# Mutating a minibinder against an acyl carrier protein

The target was an acyl carrier protein from Acidobacteriota, a member of the family of small proteins that carry growing acyl chains during fatty acid synthesis.

Target sequence: MDNSPIADKIIEIFAKFKNADASTITRETTFEDLGFDSLDGLNLIFEIEEEFDISVPDDKAQEMRSVGEVIDGVIQLLAEKGHKE

The starting design was a helical minibinder of 93 residues.

Starting sequence: SANILFRMDQNLLLNMLGRSDEEVINLLRSMIRELEGELEHHHLSREEREELRELIERLEVAVEKMRRKQERERERAERRRRRRRRRRRRRNN

Predicted starting complex, target first:
Amino acid sequence: MDNSPIADKIIEIFAKFKNADASTITRETTFEDLGFDSLDGLNLIFEIEEEFDISVPDDKAQEMRSVGEVIDGVIQLLAEKGHKE
Amino acid sequence: SANILFRMDQNLLLNMLGRSDEEVINLLRSMIRELEGELEHHHLSREEREELRELIERLEVAVEKMRRKQERERERAERRRRRRRRRRRRRNN
Repeated sequence: MDNSPIADKIIEIFAKFKNADASTITRETTFEDLGFDSLDGLNLIFEIEEEFDISVPDDKAQEMRSVGEVIDGVIQLLAEKGHKE
Repeated sequence: SANILFRMDQNLLLNMLGRSDEEVINLLRSMIRELEGELEHHHLSREEREELRELIERLEVAVEKMRRKQERERERAERRRRRRRRRRRRRNN
């Protein structure tokens, strides 16, 4: 399930954010594993909103603490956007 | 410096909920002004000054990303207005 182009792009964003090798990042990787503080998390969410042209609700953003949760949330938000179109 | 970062974390959590994009931008700018004031009013070590400058820079990045979000939203709204006006002109002709 990690072959999604969306998942690949999100992992690339996480890797660039911390200058890490994308191959070391998995769905189970947490923000804490990467050494993210609250401001890092905020800036990451803004970057994802820009990349995918979506708006992440504040409560959903506060619940996302791992790479997998971000991937799943973005896929859900994009599906909701496409459904209304 | 740890106390400053701790207060910033609590403020970010409390102040993001339910606020407009403009309100968030104003809050982030207020945090920047507060930290800039600390650089002026405290005898800080070289390391502490660098930590504050780095934090200010990270907040400035957040402001810029939020401004870009506002710009994208304006552009989408303008495209929708043009589309609605074109549809009305076709119906009236």

The site on the target combined a hydrophobic strip of Leu39, Leu42 and Phe46 with an acidic border of Asp37, Asp40, Glu47, Glu49, Glu50, Asp53 and Asp58. The binder met it mainly through helix 1, the following loop and helix 3.

All structures and effects described here came from computation, and none was measured experimentally. Each candidate was made from, and compared with, the best design so far, called the template. Mutations always refer to the binder.

## M66A/K69R

The first candidate changed two helix 3 residues: Met66, which lay against the target's Phe46, and Lys69, which formed a salt bridge with its Glu49. Predicted affinity increased greatly, and this became the template.

Ala66 still touched Phe46, while Arg69 kept the salt bridge and also packed against Phe46 and Glu49. A smaller residue at 66 may have made room for arginine, whose flat guanidinium group suits both aromatic rings and carboxylates. Neither mutation was tested alone, so the credit belongs to the pair.

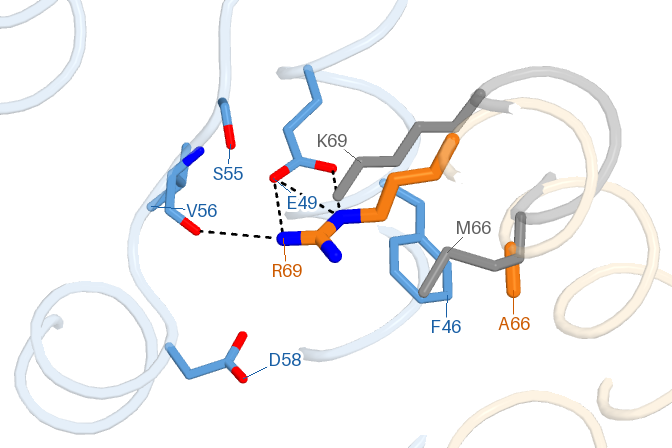
M66A/K69R near the target's Phe46, Glu49 and Asp58, with old side chains in gray, new ones in orange and target residues in blue. Only one of the repeated predictions is pictured each time, with dashes for its possible hydrogen bonds; a bond that most other predictions lack is treated as absent in the text.

## R19K

Arg19, in the loop after helix 1, only grazed the target's Asp58. Replacing it with lysine was predicted to be harmless, with no gain, and the template stayed.

Lys19 was just as peripheral and carried the same charge, which probably explains the result. A new contact between the binder's Leu13 and the target's Leu42 brought no evident benefit.

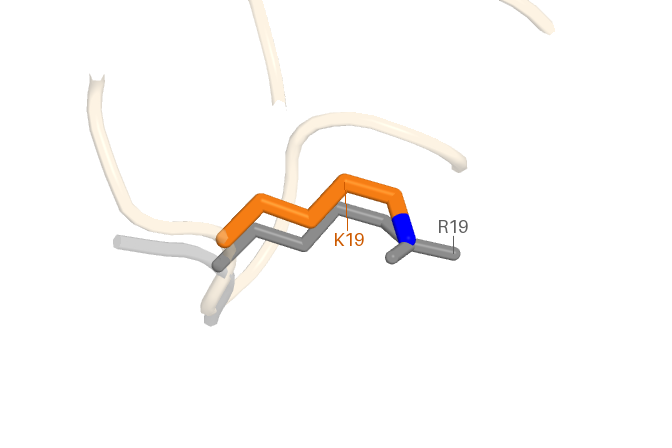
R19K, with no target residue near enough to draw.

## R72Q

On helix 3, Arg72 made a salt bridge to the target's Glu49 and rested against Glu50. With glutamine there, predicted affinity decreased, and the mutation was dropped.

Gln72 lost the salt bridge and hardly reached Glu50. A shorter, neutral side chain seemed a poorer match for this acidic patch, even though the binder's Lys65 gained a contact with the target's Asn43.

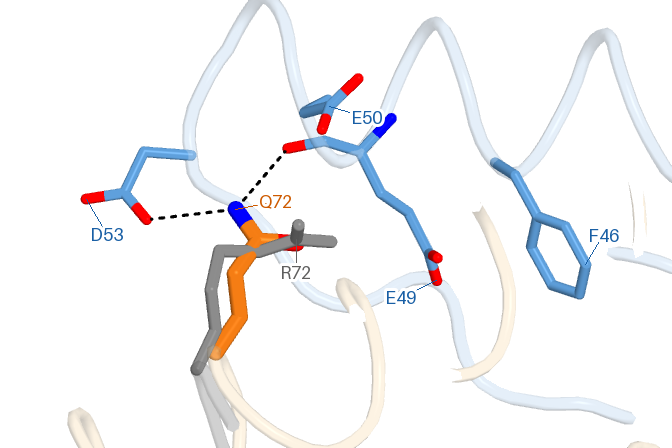
R72Q beside the target's Phe46, Glu49, Glu50 and Asp53.

## L17F/R91H

Leu17, in the loop, brushed the target's Asp58 and Gln62, while Arg91, near the binder's C-terminus, had no lasting contact. Mutating both left predicted affinity essentially unchanged, so neither was kept.

Phe17 spread over the target's Leu42, Asp58, Ala61 and Gln62, and His91 remained out of contact. Touching more of the target did not in itself make a better design.

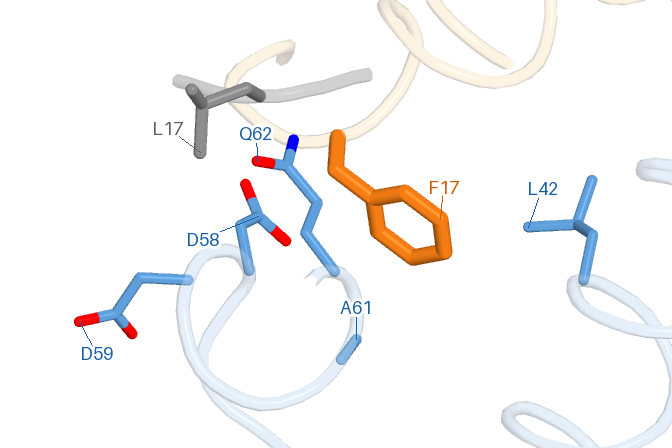
L17F among the target's Leu42, Asp58, Asp59, Ala61 and Gln62.

## L55Y

Leu55, on helix 3, made only glancing contact with the target's Leu39. Tyrosine in its place was predicted to be very helpful, and this candidate became the template.

Tyr55 packed against Leu39, probably because its larger ring spanned a gap that leucine had left. Elsewhere, the binder's Asp9 gained hydrogen bonds to the target's Ser38 and the Leu39 backbone, and its Arg58 gained a backbone hydrogen bond with the target's Asn43. This end of the interface may have settled more closely as a whole.

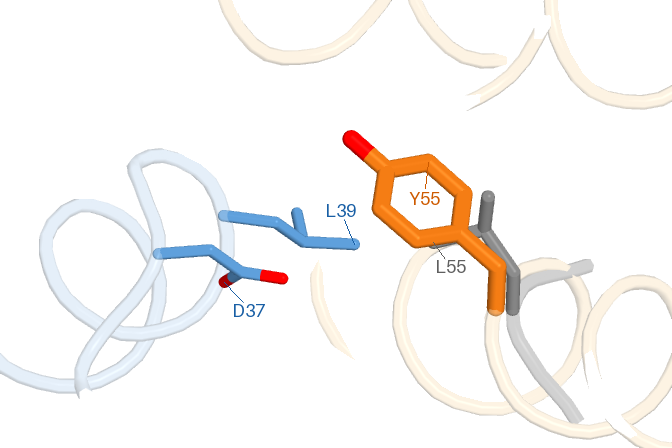
L55Y next to the target's Asp37 and Leu39.

## L14I/K65P

Leu14, on helix 1, lightly touched the target's Gln62. Lys65, on helix 3, lay on the target's Phe46 and paired with Glu47. Mutating them together caused a large decrease in predicted affinity, and both changes were discarded.

Ile14 had no stable contact, and Pro65 still touched Phe46 but lost the salt bridge. The binder's Asp9 and Leu13 also lost contacts with the target's Ser38. Proline lacks the backbone NH that a helix needs, making it the likelier cause, although the two mutations were not separated.

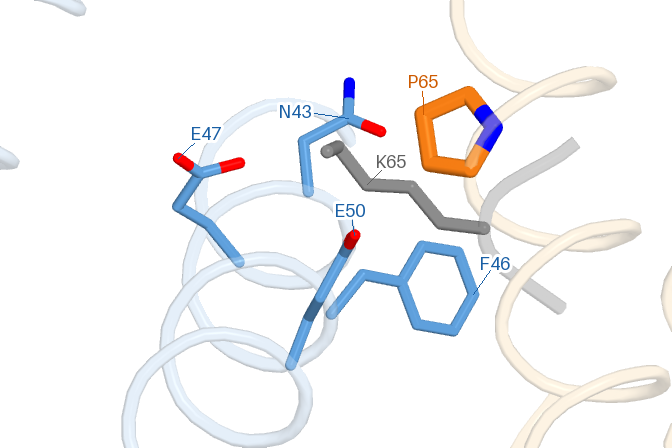
K65P facing the target's Asn43, Phe46, Glu47 and Glu50.

## L17F

In the current template, Leu17 rested on the target's Asp58. Phenylalanine, now introduced alone, was predicted to be harmless but no better, and was not adopted.

Phe17 retained that contact and added Gln62. These polar neighbors probably offered an aromatic ring little extra hydrophobic burial.

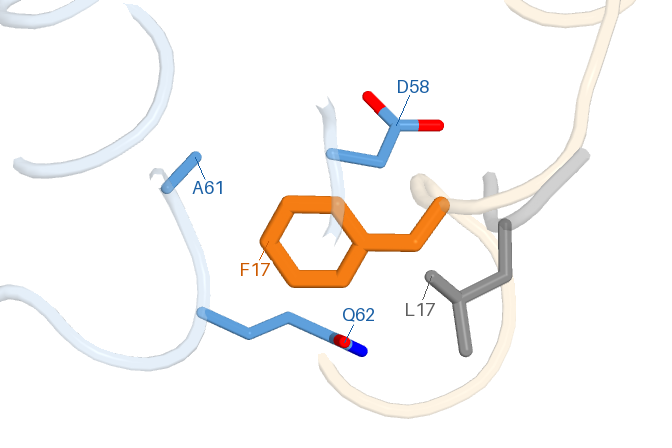
L17F with the target's Asp58, Ala61 and Gln62.

## R89G

Arg89, in the arginine-rich tail of helix 3, had no persistent contact with the target. Predicted affinity held level with glycine there, and the template was retained.

Gly89 made no contact either. Glycine tends to loosen helices, but fraying so far from the site would presumably matter little.

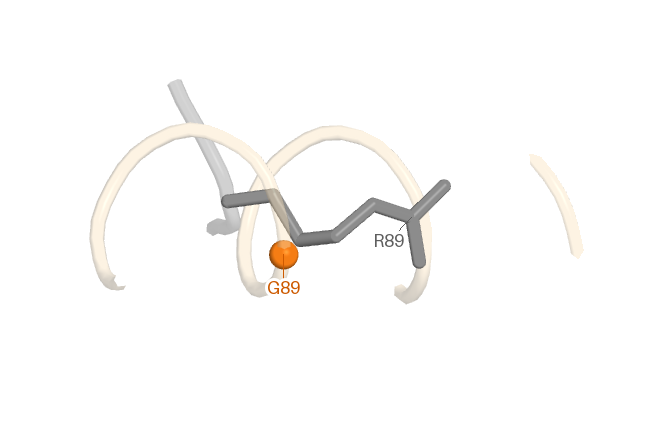
R89G, with the old binder overlaid on the new pose and no target residue within drawing range.

## R67E

Arg67 sat among the contacting residues of helix 3 without engaging the target itself. Reversing its charge was predicted to be harmless, though it gave no reason to change the template.

Glu67 also stayed clear of the target, which likely spared it repulsion from the acidic surface. The hydrogen bond from the binder's Asp9 to the target's Ser38 disappeared at no apparent cost.

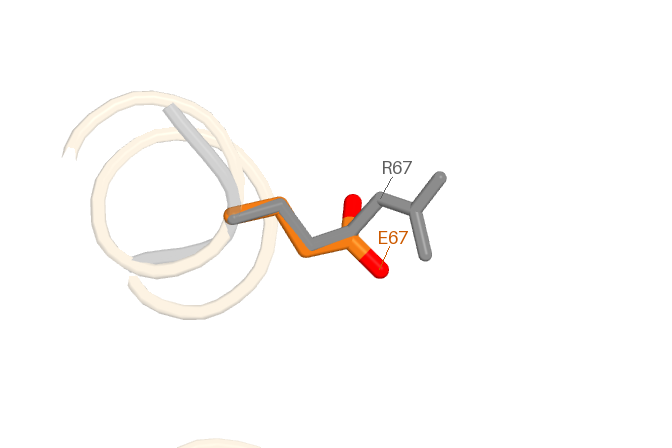
R67E, with no target residue close enough to show.

## E47R

The binder's Glu47, early in helix 3, made no steady contact with the target. Switching it to arginine neither increased nor decreased predicted affinity appreciably, so it was set aside.

Arg47 found no partner. Extra positive charge apparently did little when placed out of reach of the target's carboxylates.

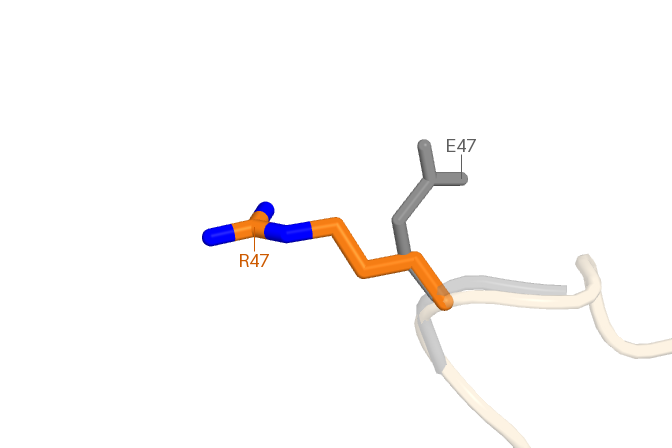
E47R, shown without target residues because none lay nearby.

## R90P

Arg90 was another tail residue without a regular target contact. Proline here was predicted to be harmless, and the template stood.

Pro90 likewise stayed off the target. Unlike position 65, this position lay near the chain's end, where a broken helix would be unlikely to displace any interface residue.

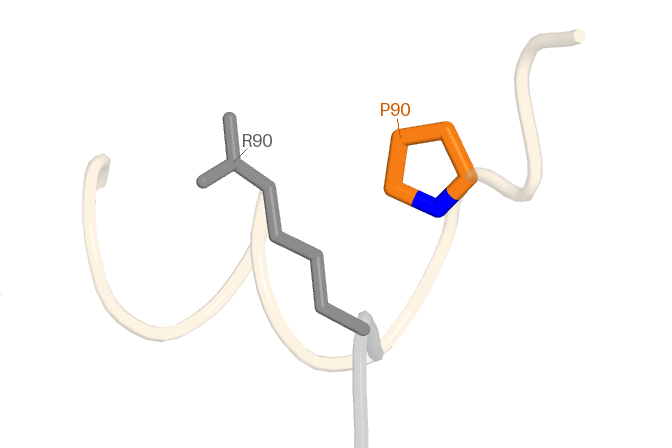
R90P, with the old binder superimposed on the new pose and no target residue close enough to appear.

## L17F/R90P

This candidate combined mutations at Leu17, which lay on the target's Asp58, and the noncontacting Arg90. Predicted affinity was about the same, and the pair was not carried forward.

Phe17 touched the target's Asp58, Ala61 and Gln62, while Pro90 remained free. The binder's Leu28 gained contact with the target's Leu42, but Asp9 and Leu13 lost contacts around the target's Asp37 to Leu39. Two individually neutral mutations stayed neutral together.

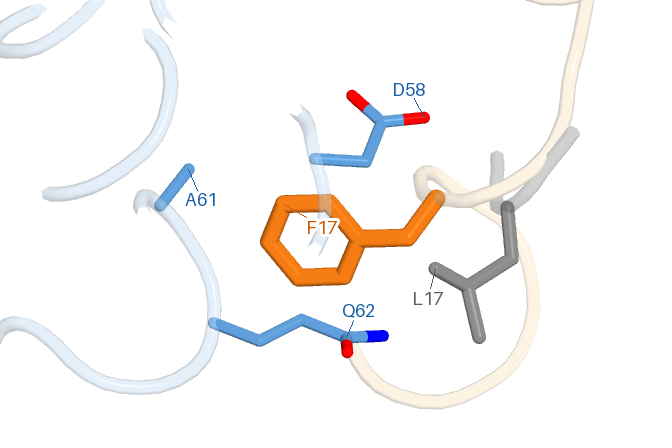
L17F from the double mutant, alongside the target's Asp58, Ala61 and Gln62.

## V24L/R82W

Neither Val24, on helix 2, nor Arg82, on helix 3, touched the target consistently. The double mutation was predicted to be harmless without being helpful, leaving the template in place.

Leu24 reached the target's Leu42, whereas Trp82 found no contact. The binder's Asp9 lost contacts with the target's Asp37, Ser38 and Leu39, so a gain and a loss may have canceled.

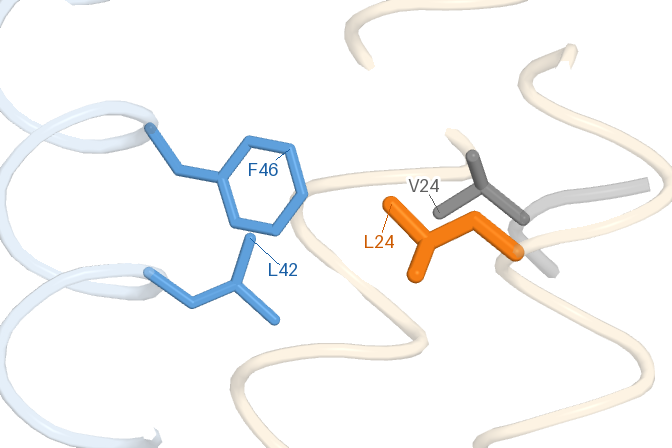
V24L near the target's Leu42 and Phe46.

## R72Q

In this template, Arg72 lay against the target's Glu50 without its earlier salt bridge to Glu49. Glutamine was again predicted to be harmful and was not kept.

Gln72 once more only skimmed Glu50. Since the penalty appeared in both templates, arginine's reach and general attraction to the acidic patch probably mattered beyond any one salt bridge.

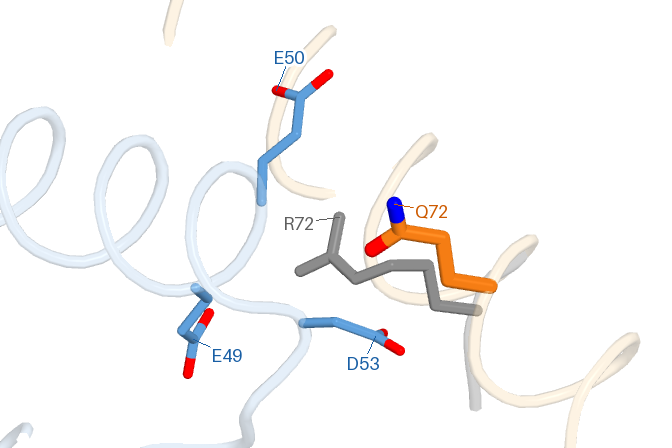
R72Q opposite the target's Glu49, Glu50 and Asp53.

## L17F/A62G

Leu17 contacted the target's Asp58, and Ala62, on helix 3, shared a backbone hydrogen bond with the target's Asn43. Mutating both made little difference to predicted affinity, and the template was unchanged.

Phe17 again met Asp58, Ala61 and Gln62, while Gly62 lost the hydrogen bond and only brushed Asn43 and Phe46. The binder's Leu28 gained contact with the target's Leu42, and Asp9 again lost contacts. Neither the bond at position 62 nor those Asp9 contacts appeared essential.

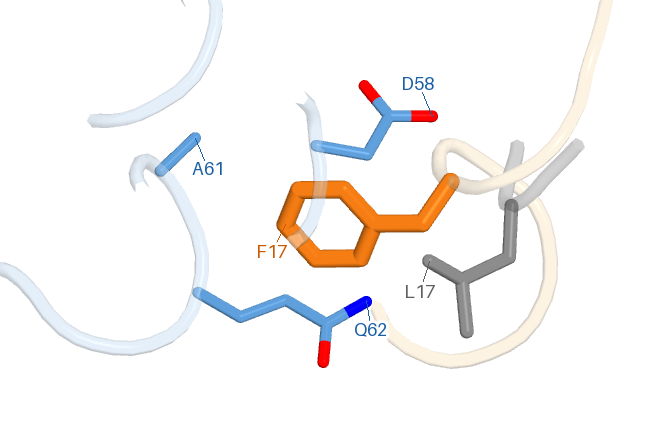
L17F, made together with A62G, near the target's Asp58, Ala61 and Gln62.

## L28E

Leu28, on helix 2, sat at the fringe of the interface, just touching the target's Leu42. Glutamate there decreased predicted affinity and was rejected.

Glu28 grazed the target's Leu42 and Phe46, and the binder's Leu13 lost contact with the target's Ser38. A carboxylate was probably ill suited to a hydrophobic strip on an acidic protein, and losing leucine may also have disturbed the binder's own packing.

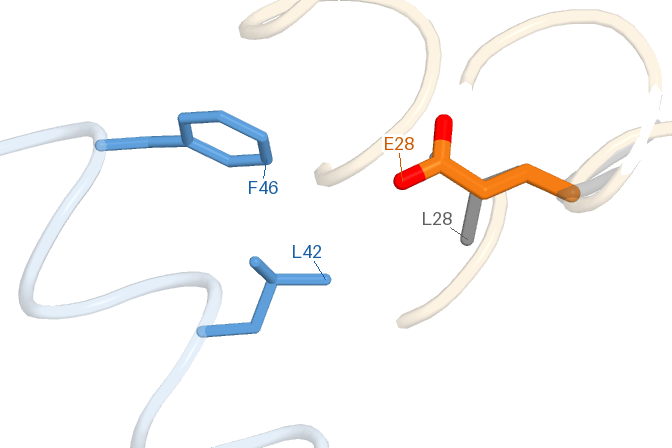
L28E close to the target's Leu42 and Phe46.

## The resulting design

The best design overall carried L55Y/M66A/K69R. Its predicted affinity was far above that of the start, and its interface was modeled with confidence.

Final sequence: SANILFRMDQNLLLNMLGRSDEEVINLLRSMIRELEGELEHHHLSREEREELREYIERLEVAVEKARRRQERERERAERRRRRRRRRRRRRNN

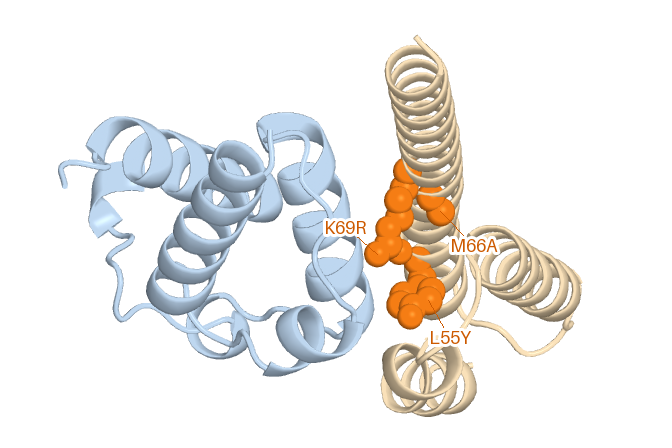
The final complex, with the target in pale blue, the binder in pale orange and side chains differing from the start as orange spheres.

## What this target wants from a binder

The predictions favored covering the hydrophobic strip with side chains of fitting size. The target's Leu39 was covered by an aromatic Tyr55 along with Leu12 and Leu59, and its Leu42 by Met16. Its Phe46 was best served by a small Ala66 paired with Arg69, with Lys65 alongside.

Around that strip, the models favored long, positive side chains on helix 3. Arg58 paired with the target's Asp37 and Asp40, Lys65 with Glu47, Arg68 with Glu50, Arg69 with Glu49 and Arg76 with Asp53, although Arg58, Arg68 and Arg76 were never varied. Arg72 was preferred to glutamine in both tests.

The predictions argued against a shorter, neutral residue at 72, an acid at 28 and, probably, proline in the contacting stretch of helix 3. Extra bulk at 17 and changes at positions that stayed clear of the target offered no predicted gain.